# Fitting a minibinder to a helical patch on AGAP008398-PA

Start with the isoleucine that sticks out of a helix on the target, the Anopheles protein AGAP008398-PA. It is a greasy knob among glutamates and glutamines, and the 64-residue starting minibinder closes around it with helices 2 and 3. Every structure and binding outcome here is predicted, and none is measured.

Target sequence: MQSLQIVFVVLLAAVSTMEQHEIAKSLAEQCRAELGGELPEDFATKMRLGDLTLDSETAKCTIQCMFAKVGFTLESGAANRDVLIAKLSKGNPTAKAEAFADVCENNEGETACDKAFSLYQCYHKNKSIFD

Starting binder: MKKPSKEELIEILKDIRDNKGKGYTLEEIIFYLNVASEYSRESGDKAYVKELKQLFREILLQYF

Co-folded model of the target and the binder:
């Protein structure tokens, strides 16, 4: 039973992210094509895993394009606190979503792409808030 | 899958949003989102593009 429960929880998590992953792959390709650059072949997987080597200009700008299309950032690259809280609250207590926003909403950078990359880094460094 | 007309796409995206993707496969949802991106780039109708972008965002928010 304990082994089945652990496997069951892992399988549910995998199923819950499968649609997100496939849509993220499609969205990343849309953004890459709009920007006219190149991405590593497994970009969406690396992004989901929080790979910090995705720091080329094309990669950072693809992250901003994706974040802006979903609404996590404004077109300026600034974090959209209200959207972040609304989204993160759907699977977590609101207090945890607010704690994350408090830590990460002041994403800094010279460009919109740099700001989005800062938010990306902050999310992956702090996603344990939602454990 | 056949590419919908501009008017058909709006109705399809509203249906996806309102029913949270029920009745559509993931492949179909991705296809229609890609068509929305294409029509947003090609159309000179600002009101149409604004409505497409809003529907696009609302659907994406169901997954992210």
């Amino acid at each position: 039973m304990q082994s089945l429960q652990i496997v069951f929880v892992v399988l549910l998590a995998a199923v819950s992210t499968m649609e997100q992953h496939e849509i993220a792959k499609s969205l990343a390709e849309q953004c890459r094509a709009e920007l006219g650059g190149e991405l590593p072949e497994d970009f969406a997987t690396k992004m989901r895993l929080g790979d910090l080597t995705l720091d080329s200009e094309t990669a950072k700008c693809t992250i901003q394009c994706m974040f802006a299309k979903v609404g996590f950032t404004l077109e300026s690259g600034a974090a959209n606190r209200d959207v972040l809280i609304a989204k993160l609250s759907k699977g977590n207590p609101t207090a945890k979503a607010e704690a994350f926003a408090d830590v990460c909403e002041n994403n800094e950078g010279e460009t919109a792409c740099d700001k989005a990359f800062s938010l990306y880094q902050c999310y992956h460094k702090n996603k344990s808030i939602f454990d | 899958m056949k590419k919908p007309s501009k008017e058909e796409l709006i109705e399809i995206l509203k249906d996806i949003r309102d029913n949270k993707g029920k009745g559509y496969t993931l492949e179909e949802i991705i296809f229609y989102l890609n068509v929305a991106s294409e029509y947003s780039r090609e159309s000179g109708d600002k009101a149409y593009v604004k409505e497409l972008k809003q529907l696009f965002r609302e659907i994406l928010l169901q997954y992210f």

That isoleucine is target I23, touched by binder L26, I30, Y63 and F64. Farther along helix 2, binder N34, S37 and R41 meet a polar strip made of target S26, Q30 and E34. On helix 3, binder F56, R57, L60 and L61 cover the area around target L27, K69 and V70. Each round edits the best design so far, which I call the parent, and is judged against it.

## Around target I23 and V70

Round 1 is I30H+F64W, and as a result predicted affinity decreases sharply. In the parent, I30 rests on target E22 and I23, while F64 nestles among target Q20, I23, A24 and V70. The variant has no reliable docked structure. A polar histidine and a bulkier tryptophan could each spoil this packing, and the pair doesn't tell us which matters.

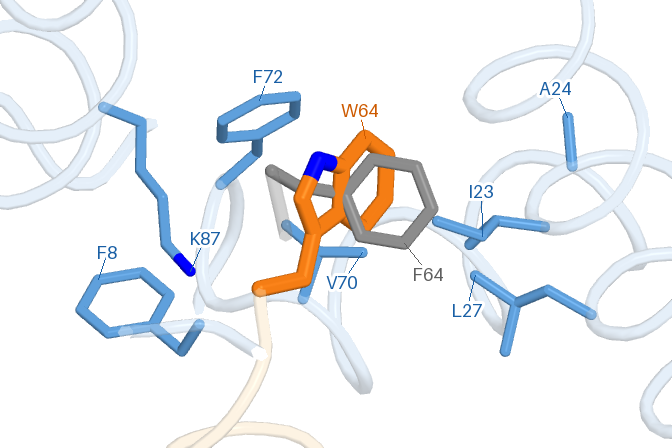
Binder F64W near target I23, A24, V70 and F72, with the old side chain gray, the new one orange and target residues blue. The close-ups each come from a single predicted structure, whose polar contacts are dashed; the description keeps to bonds found in a majority of the models.

Round 2 introduces L26F+R57Y, which is expected to lower binding greatly. Binder L26 normally lies against target E19, E22 and I23, and binder R57 against target V70 and G71. Rigid rings may fit these spots less well than aliphatic or flexible chains, though the variant's placement is too uncertain to check.

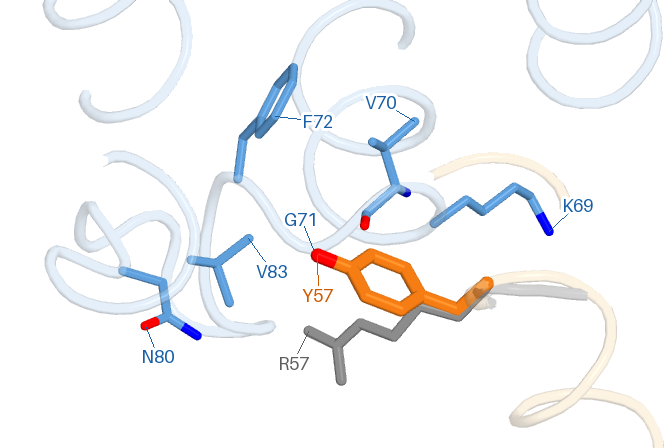
Binder R57Y, overlaid on the parent's pose, beside target K69, V70 and G71.

In round 3, the L61F variant shows reduced binding in the prediction. The parent's leucine touches target V70 and K87, with a backbone hydrogen bond to the latter. No dependable contacts emerge for phenylalanine. Both side chains are hydrophobic, so size or shape is the likely problem.

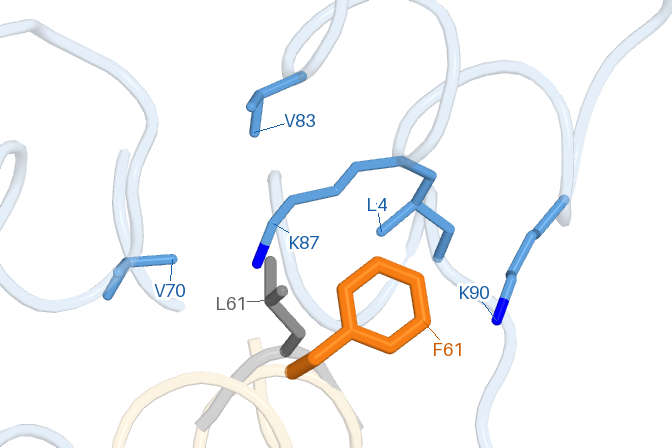
Binder L61F among target V70, V83, K87 and K90.

## The surfaces on either side of target K69

Given S37H+R41N in round 4, modelled binding drops steeply. The edits replace the serine that hydrogen bonds to target Q30 and the arginine that forms a salt bridge with target E34, and no convincing complex results. Histidine may be too bulky, or asparagine too short to reach.

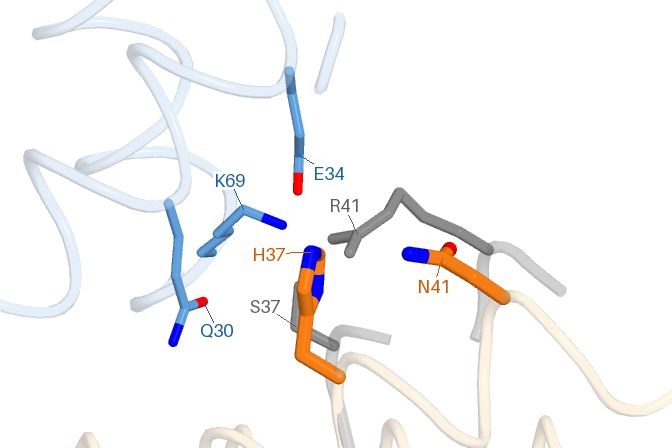
Binder S37H+R41N facing target Q30, E34 and K69.

Round 5's F56T+F64L variant loses much of its predicted affinity. The parent's F56 leans on target L27 and K69, and its F64 sits beside target I23. Both rings give way to smaller side chains, and the binder no longer settles into a clear position. It is tempting to conclude that both rings are needed, but a double edit cannot establish that.

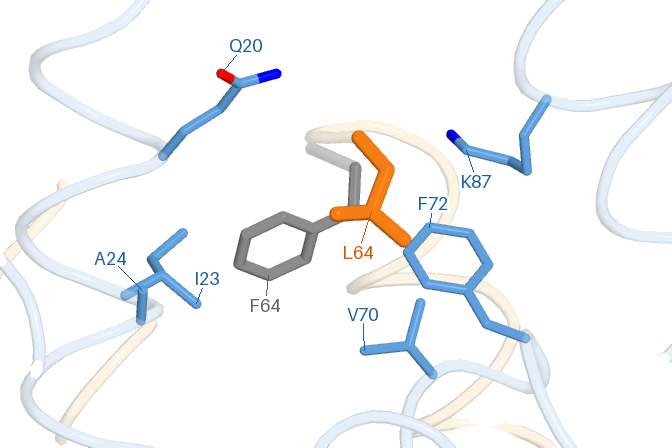
Binder F64L, overlaid on the parent's pose, near target Q20, I23, A24 and V70.

With F56L+R57L in place for round 6, the binder is expected to bind far worse. The original pair spans target L27, K69, V70 and G71, and the leucines cannot be placed with confidence. Losing arginine's reach or charge could contribute, as could the new shape at binder position 56.

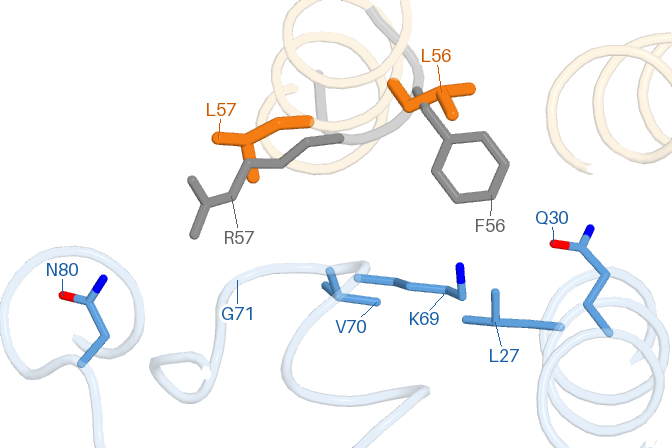
Binder F56L+R57L, overlaid on the parent's pose, by target L27, K69, V70 and G71.

Round 7 is F56S alone, and computed affinity increases. Serine gives up the ring's packing on target L27 and K69 and makes no lasting contact itself, while binder S37 gains packing against target Q30. Perhaps a very small residue lets the neighboring helix seat better. The ring is evidently dispensable, and F56S becomes part of the parent.

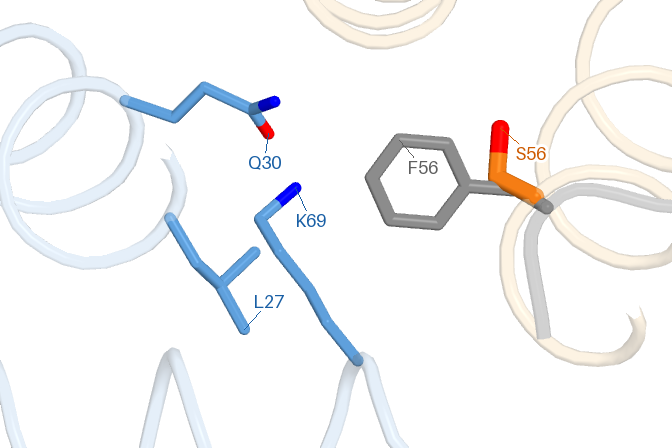
Binder F56S near target L27, Q30 and K69.

## Along the target helix from Q20 to E34

Introducing N34S in round 8 is predicted to lower binding. The binder's asparagine hydrogen bonds to target S26 and Q30, whereas serine only grazes Q30. An amide offers a donor and an acceptor on separate atoms, and the shorter hydroxyl probably cannot span the same partners.

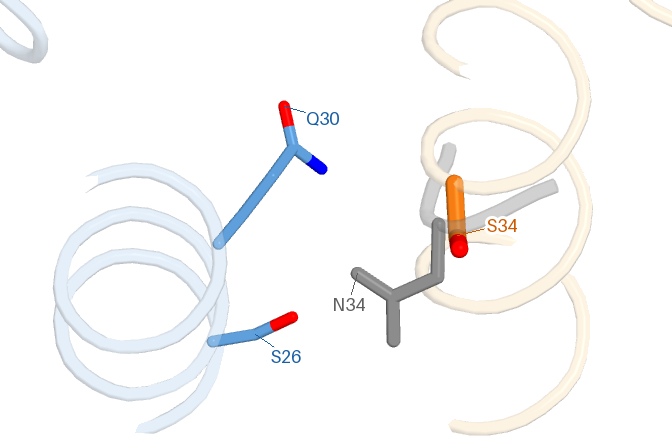
Binder N34S opposite target S26 and Q30.

The Y63P variant of round 9 shows greatly reduced binding in the model. Binder Y63 lies against target I23 and has a backbone hydrogen bond with target Q20, but the proline version finds no trustworthy pose. Proline removes both the ring and the backbone NH, and may also distort the end of helix 3.

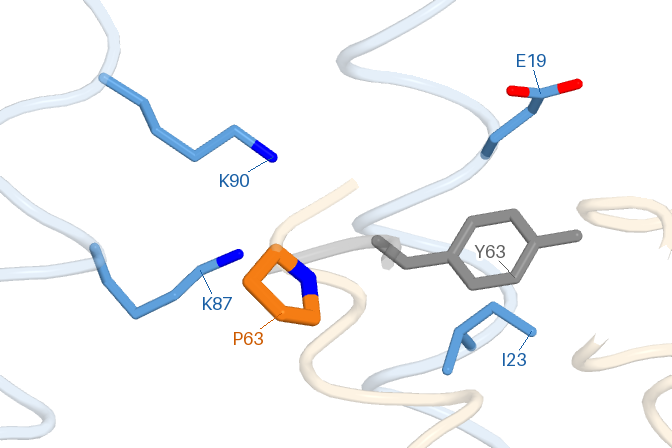
Binder Y63P, overlaid on the parent's pose, near target E19, I23 and K87.

In round 10, given I30Q+N34T, predicted binding drops. Binder Q30 keeps isoleucine's contacts with target I23 and S26 and hydrogen bonds to the backbone of target E22. Binder T34, however, loses the bonds to target S26 and Q30 and just brushes the latter. The resemblance to N34S points toward position 34, without clearing the glutamine.

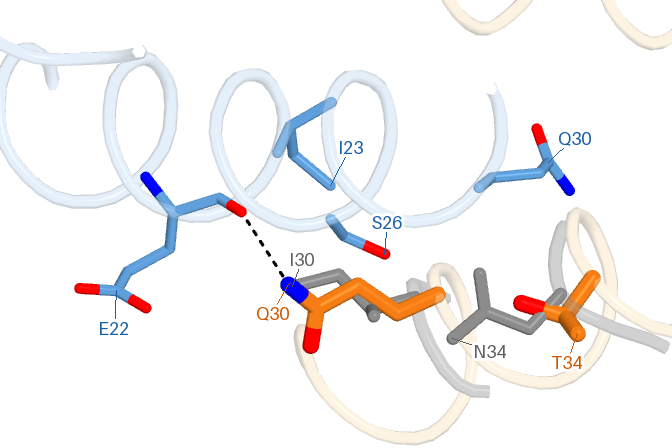
Binder I30Q+N34T along target E22, I23, S26 and Q30.

Round 11's R41Q+F64L variant gains predicted affinity. Binder Q41 stays against target E34 without the salt bridge. Binder L64 keeps target I23 and A24, lets go of Q20 and V70, and has a backbone hydrogen bond with target K87. Binder N34 also loses its bond to target S26.

These contacts don't readily explain a gain, and neither edit can take sole credit. They do show that leucine is workable at position 64, so round 5 may reflect F56T or that particular pairing. R41Q+F64L is carried forward.

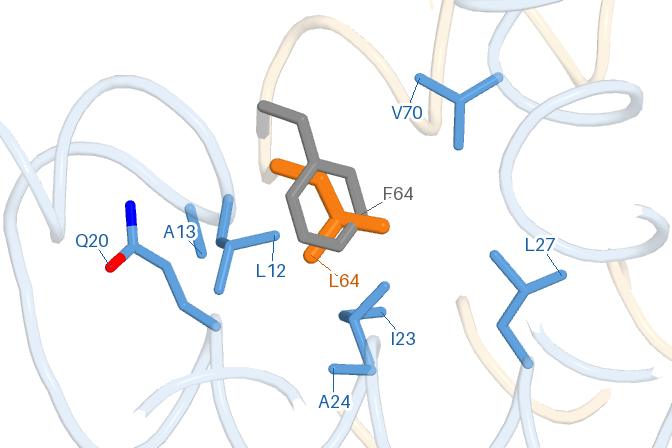
Binder F64L beside target Q20, I23, A24 and V70.

## Behind the binding face

With Y48I in round 12, the binder is expected to bind much worse. Binder Y48, on helix 3, has no persistent contact with the target, yet the variant cannot be docked reliably. Interface contacts don't explain this, though the tyrosine may support the binder's own fold.

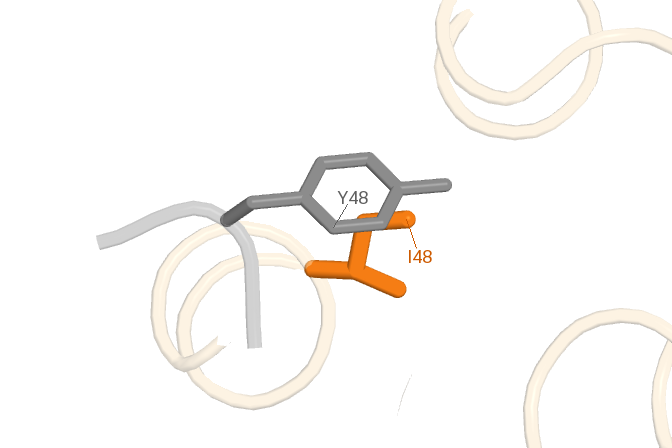
Binder Y48I, overlaid on the parent's pose, with no target residue close enough to draw.

As a result of L9A in round 13, modelled affinity decreases. Neither side chain at this helix 1 position holds on to the target, but binder R57 loses touch with target G71. Trimming the leucine may loosen the helical bundle enough to shift its binding face.

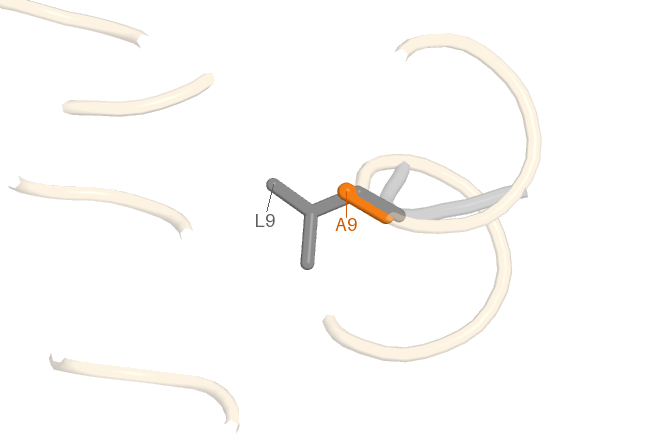
Binder L9A, with no target residue within drawing range.

## The contact faces of helices 2 and 3

Round 14 introduces L26H+L61V, predicted to lower binding substantially. The parent's L26 covers target E19, E22 and I23, and its L61 meets target V70. The variant has no well-defined binding mode. Histidine is more polar than leucine, and valine is shorter and less comfortable in a helix, so either could be responsible.

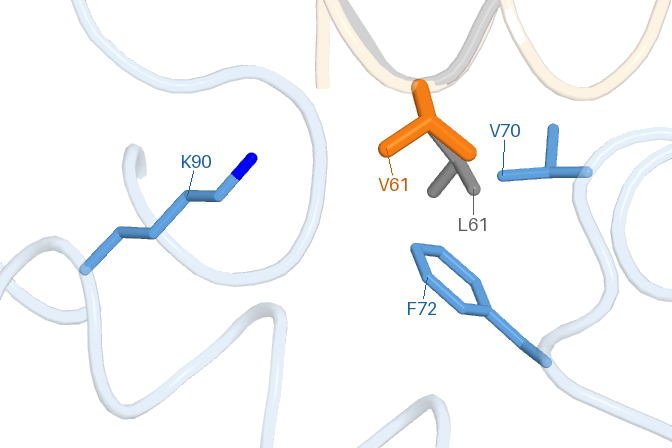
Binder L61V, overlaid on the parent's pose, near target V70, F72 and K90.

In round 15, the K22E+S37N variant shows improved computed binding. Binder S37 already touches target Q30 and, in this parent, hydrogen bonds to target E34. Asparagine keeps both and adds a hydrogen bond to target K69. Nearby, binder N34 regains its bond to target S26, binder Q41 trades packing for a hydrogen bond with target E34, and binder L61 picks up target F72.

The amide at 37 is the more obvious explanation, since binder position 22 sits in a loop with no steady target contact before or after. Its charge reversal could still contribute. Both edits join the parent.

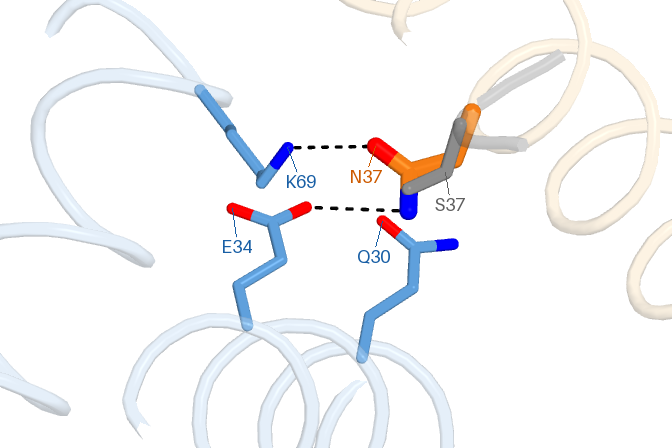
Binder S37N among target Q30, E34 and K69.

Given L33N+L61E in round 16, expected binding drops a long way. Binder L33 only skims target I23 and Q30, while binder L61 sits on target V70, F72 and V83. The new contacts cannot be resolved, but pressing a carboxylate onto that nonpolar patch would probably be costly. Asparagine at 33 may also weaken the binder's own packing.

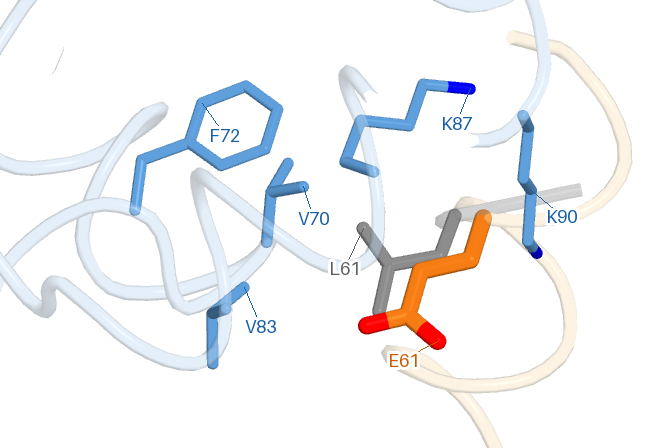
Binder L61E, overlaid on the parent's pose, against target V70, F72 and V83.

Round 17's N34T+N37E variant loses a great deal of predicted affinity. Threonine again leaves only glancing contact where asparagine bonds to target S26 and Q30. Binder E37 forms a salt bridge with target K69, but also brings its negative charge close to target E34. A neutral amide can bond to both of these oppositely charged neighbors, whereas glutamate likely attracts one and repels the other.

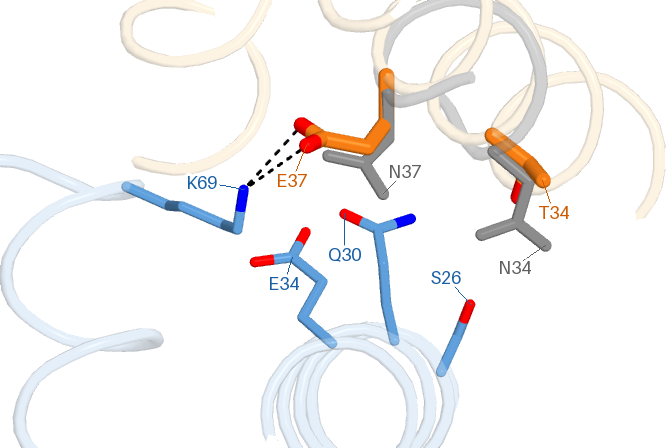
Binder N34T+N37E facing target S26, Q30, E34 and K69.

With I29T+I30T in round 18, the binder is predicted to bind far worse. Its I29 lightly contacts target I23, and its I30 lies across target E22, I23 and S26. Threonine keeps the branched shape but is smaller and more polar, which plausibly thins the hydrophobic cover on target I23. There is no firm pose to confirm it.

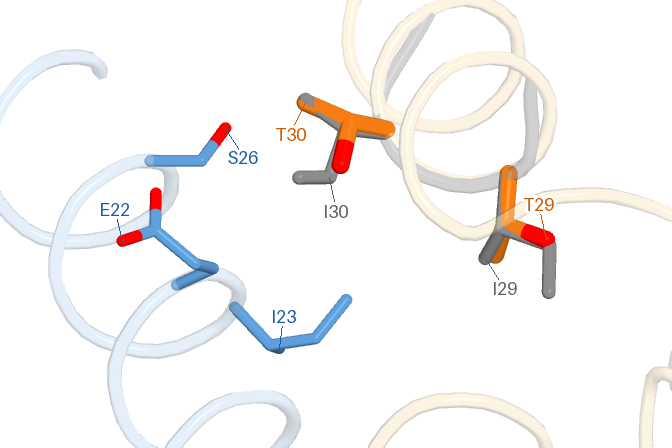
Binder I29T+I30T, overlaid on the parent's pose, by target E22, I23 and S26.

Round 19 is L26H+L61W, and computed affinity decreases sharply. Binder H26 retains target E19 but loses E22 and I23. Binder W61 leaves target V70 and F72 and lies on V83, A86 and K87, keeping the backbone bond to K87. Binder L64 newly touches target V10. The added contacts apparently don't make up for those lost, though the edits' shares cannot be separated, and the parent stands.

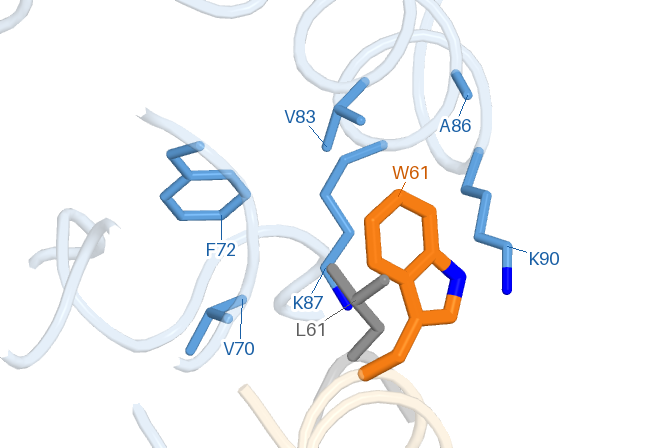
Binder L61W near target V70, F72, V83, A86 and K87.

## The whole interface

The best design is the one from round 15. It carries K22E+S37N+R41Q+F56S+F64L and is predicted to bind far better than the start.

Final binder: MKKPSKEELIEILKDIRDNKGEGYTLEEIIFYLNVANEYSQESGDKAYVKELKQLSREILLQYL

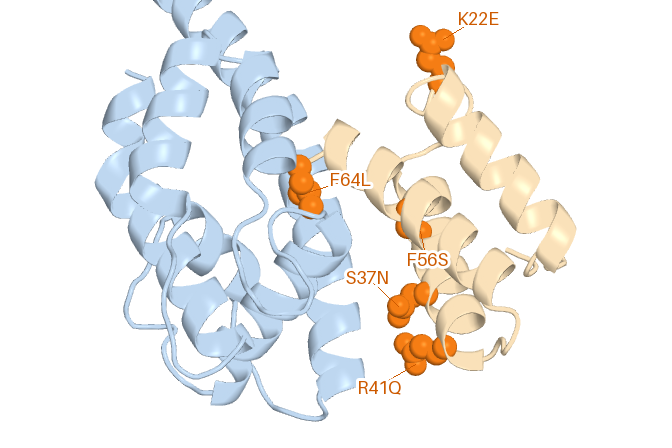
The final complex, with the target pale blue, the binder pale orange and side chains that differ from the start as orange spheres.

The predictions favor hydrophobic cover over target I23, supplied by binder L26, I30, Y63 and L64, with backbone hydrogen bonds tying the binder's end to target Q20. Next to that, binder R57, L60 and L61 gather around target V70. Leucine is the best residue seen at 61, although only phenylalanine is compared with it in isolation. Binder L60 is never edited, and R57 only in pairs, so their case rests largely on contacts.

Along the polar strip, the predictions favor neutral amides: binder N34 for target S26 and Q30, binder N37 between target E34 and K69, and binder Q41 for target E34. The evidence is most direct for N34, since the others arrive with partner edits. At binder position 56, a small serine is preferred to phenylalanine even though it gives up contact.

They disfavor bigger rings or polar replacements at the binder's hydrophobic contacts, short hydroxyl side chains at 34, proline at 63 and, probably, a negative charge at 37 beside target E34. They also favor keeping binder L9 and Y48, which make no steady contact with the target but may hold the binding face in shape.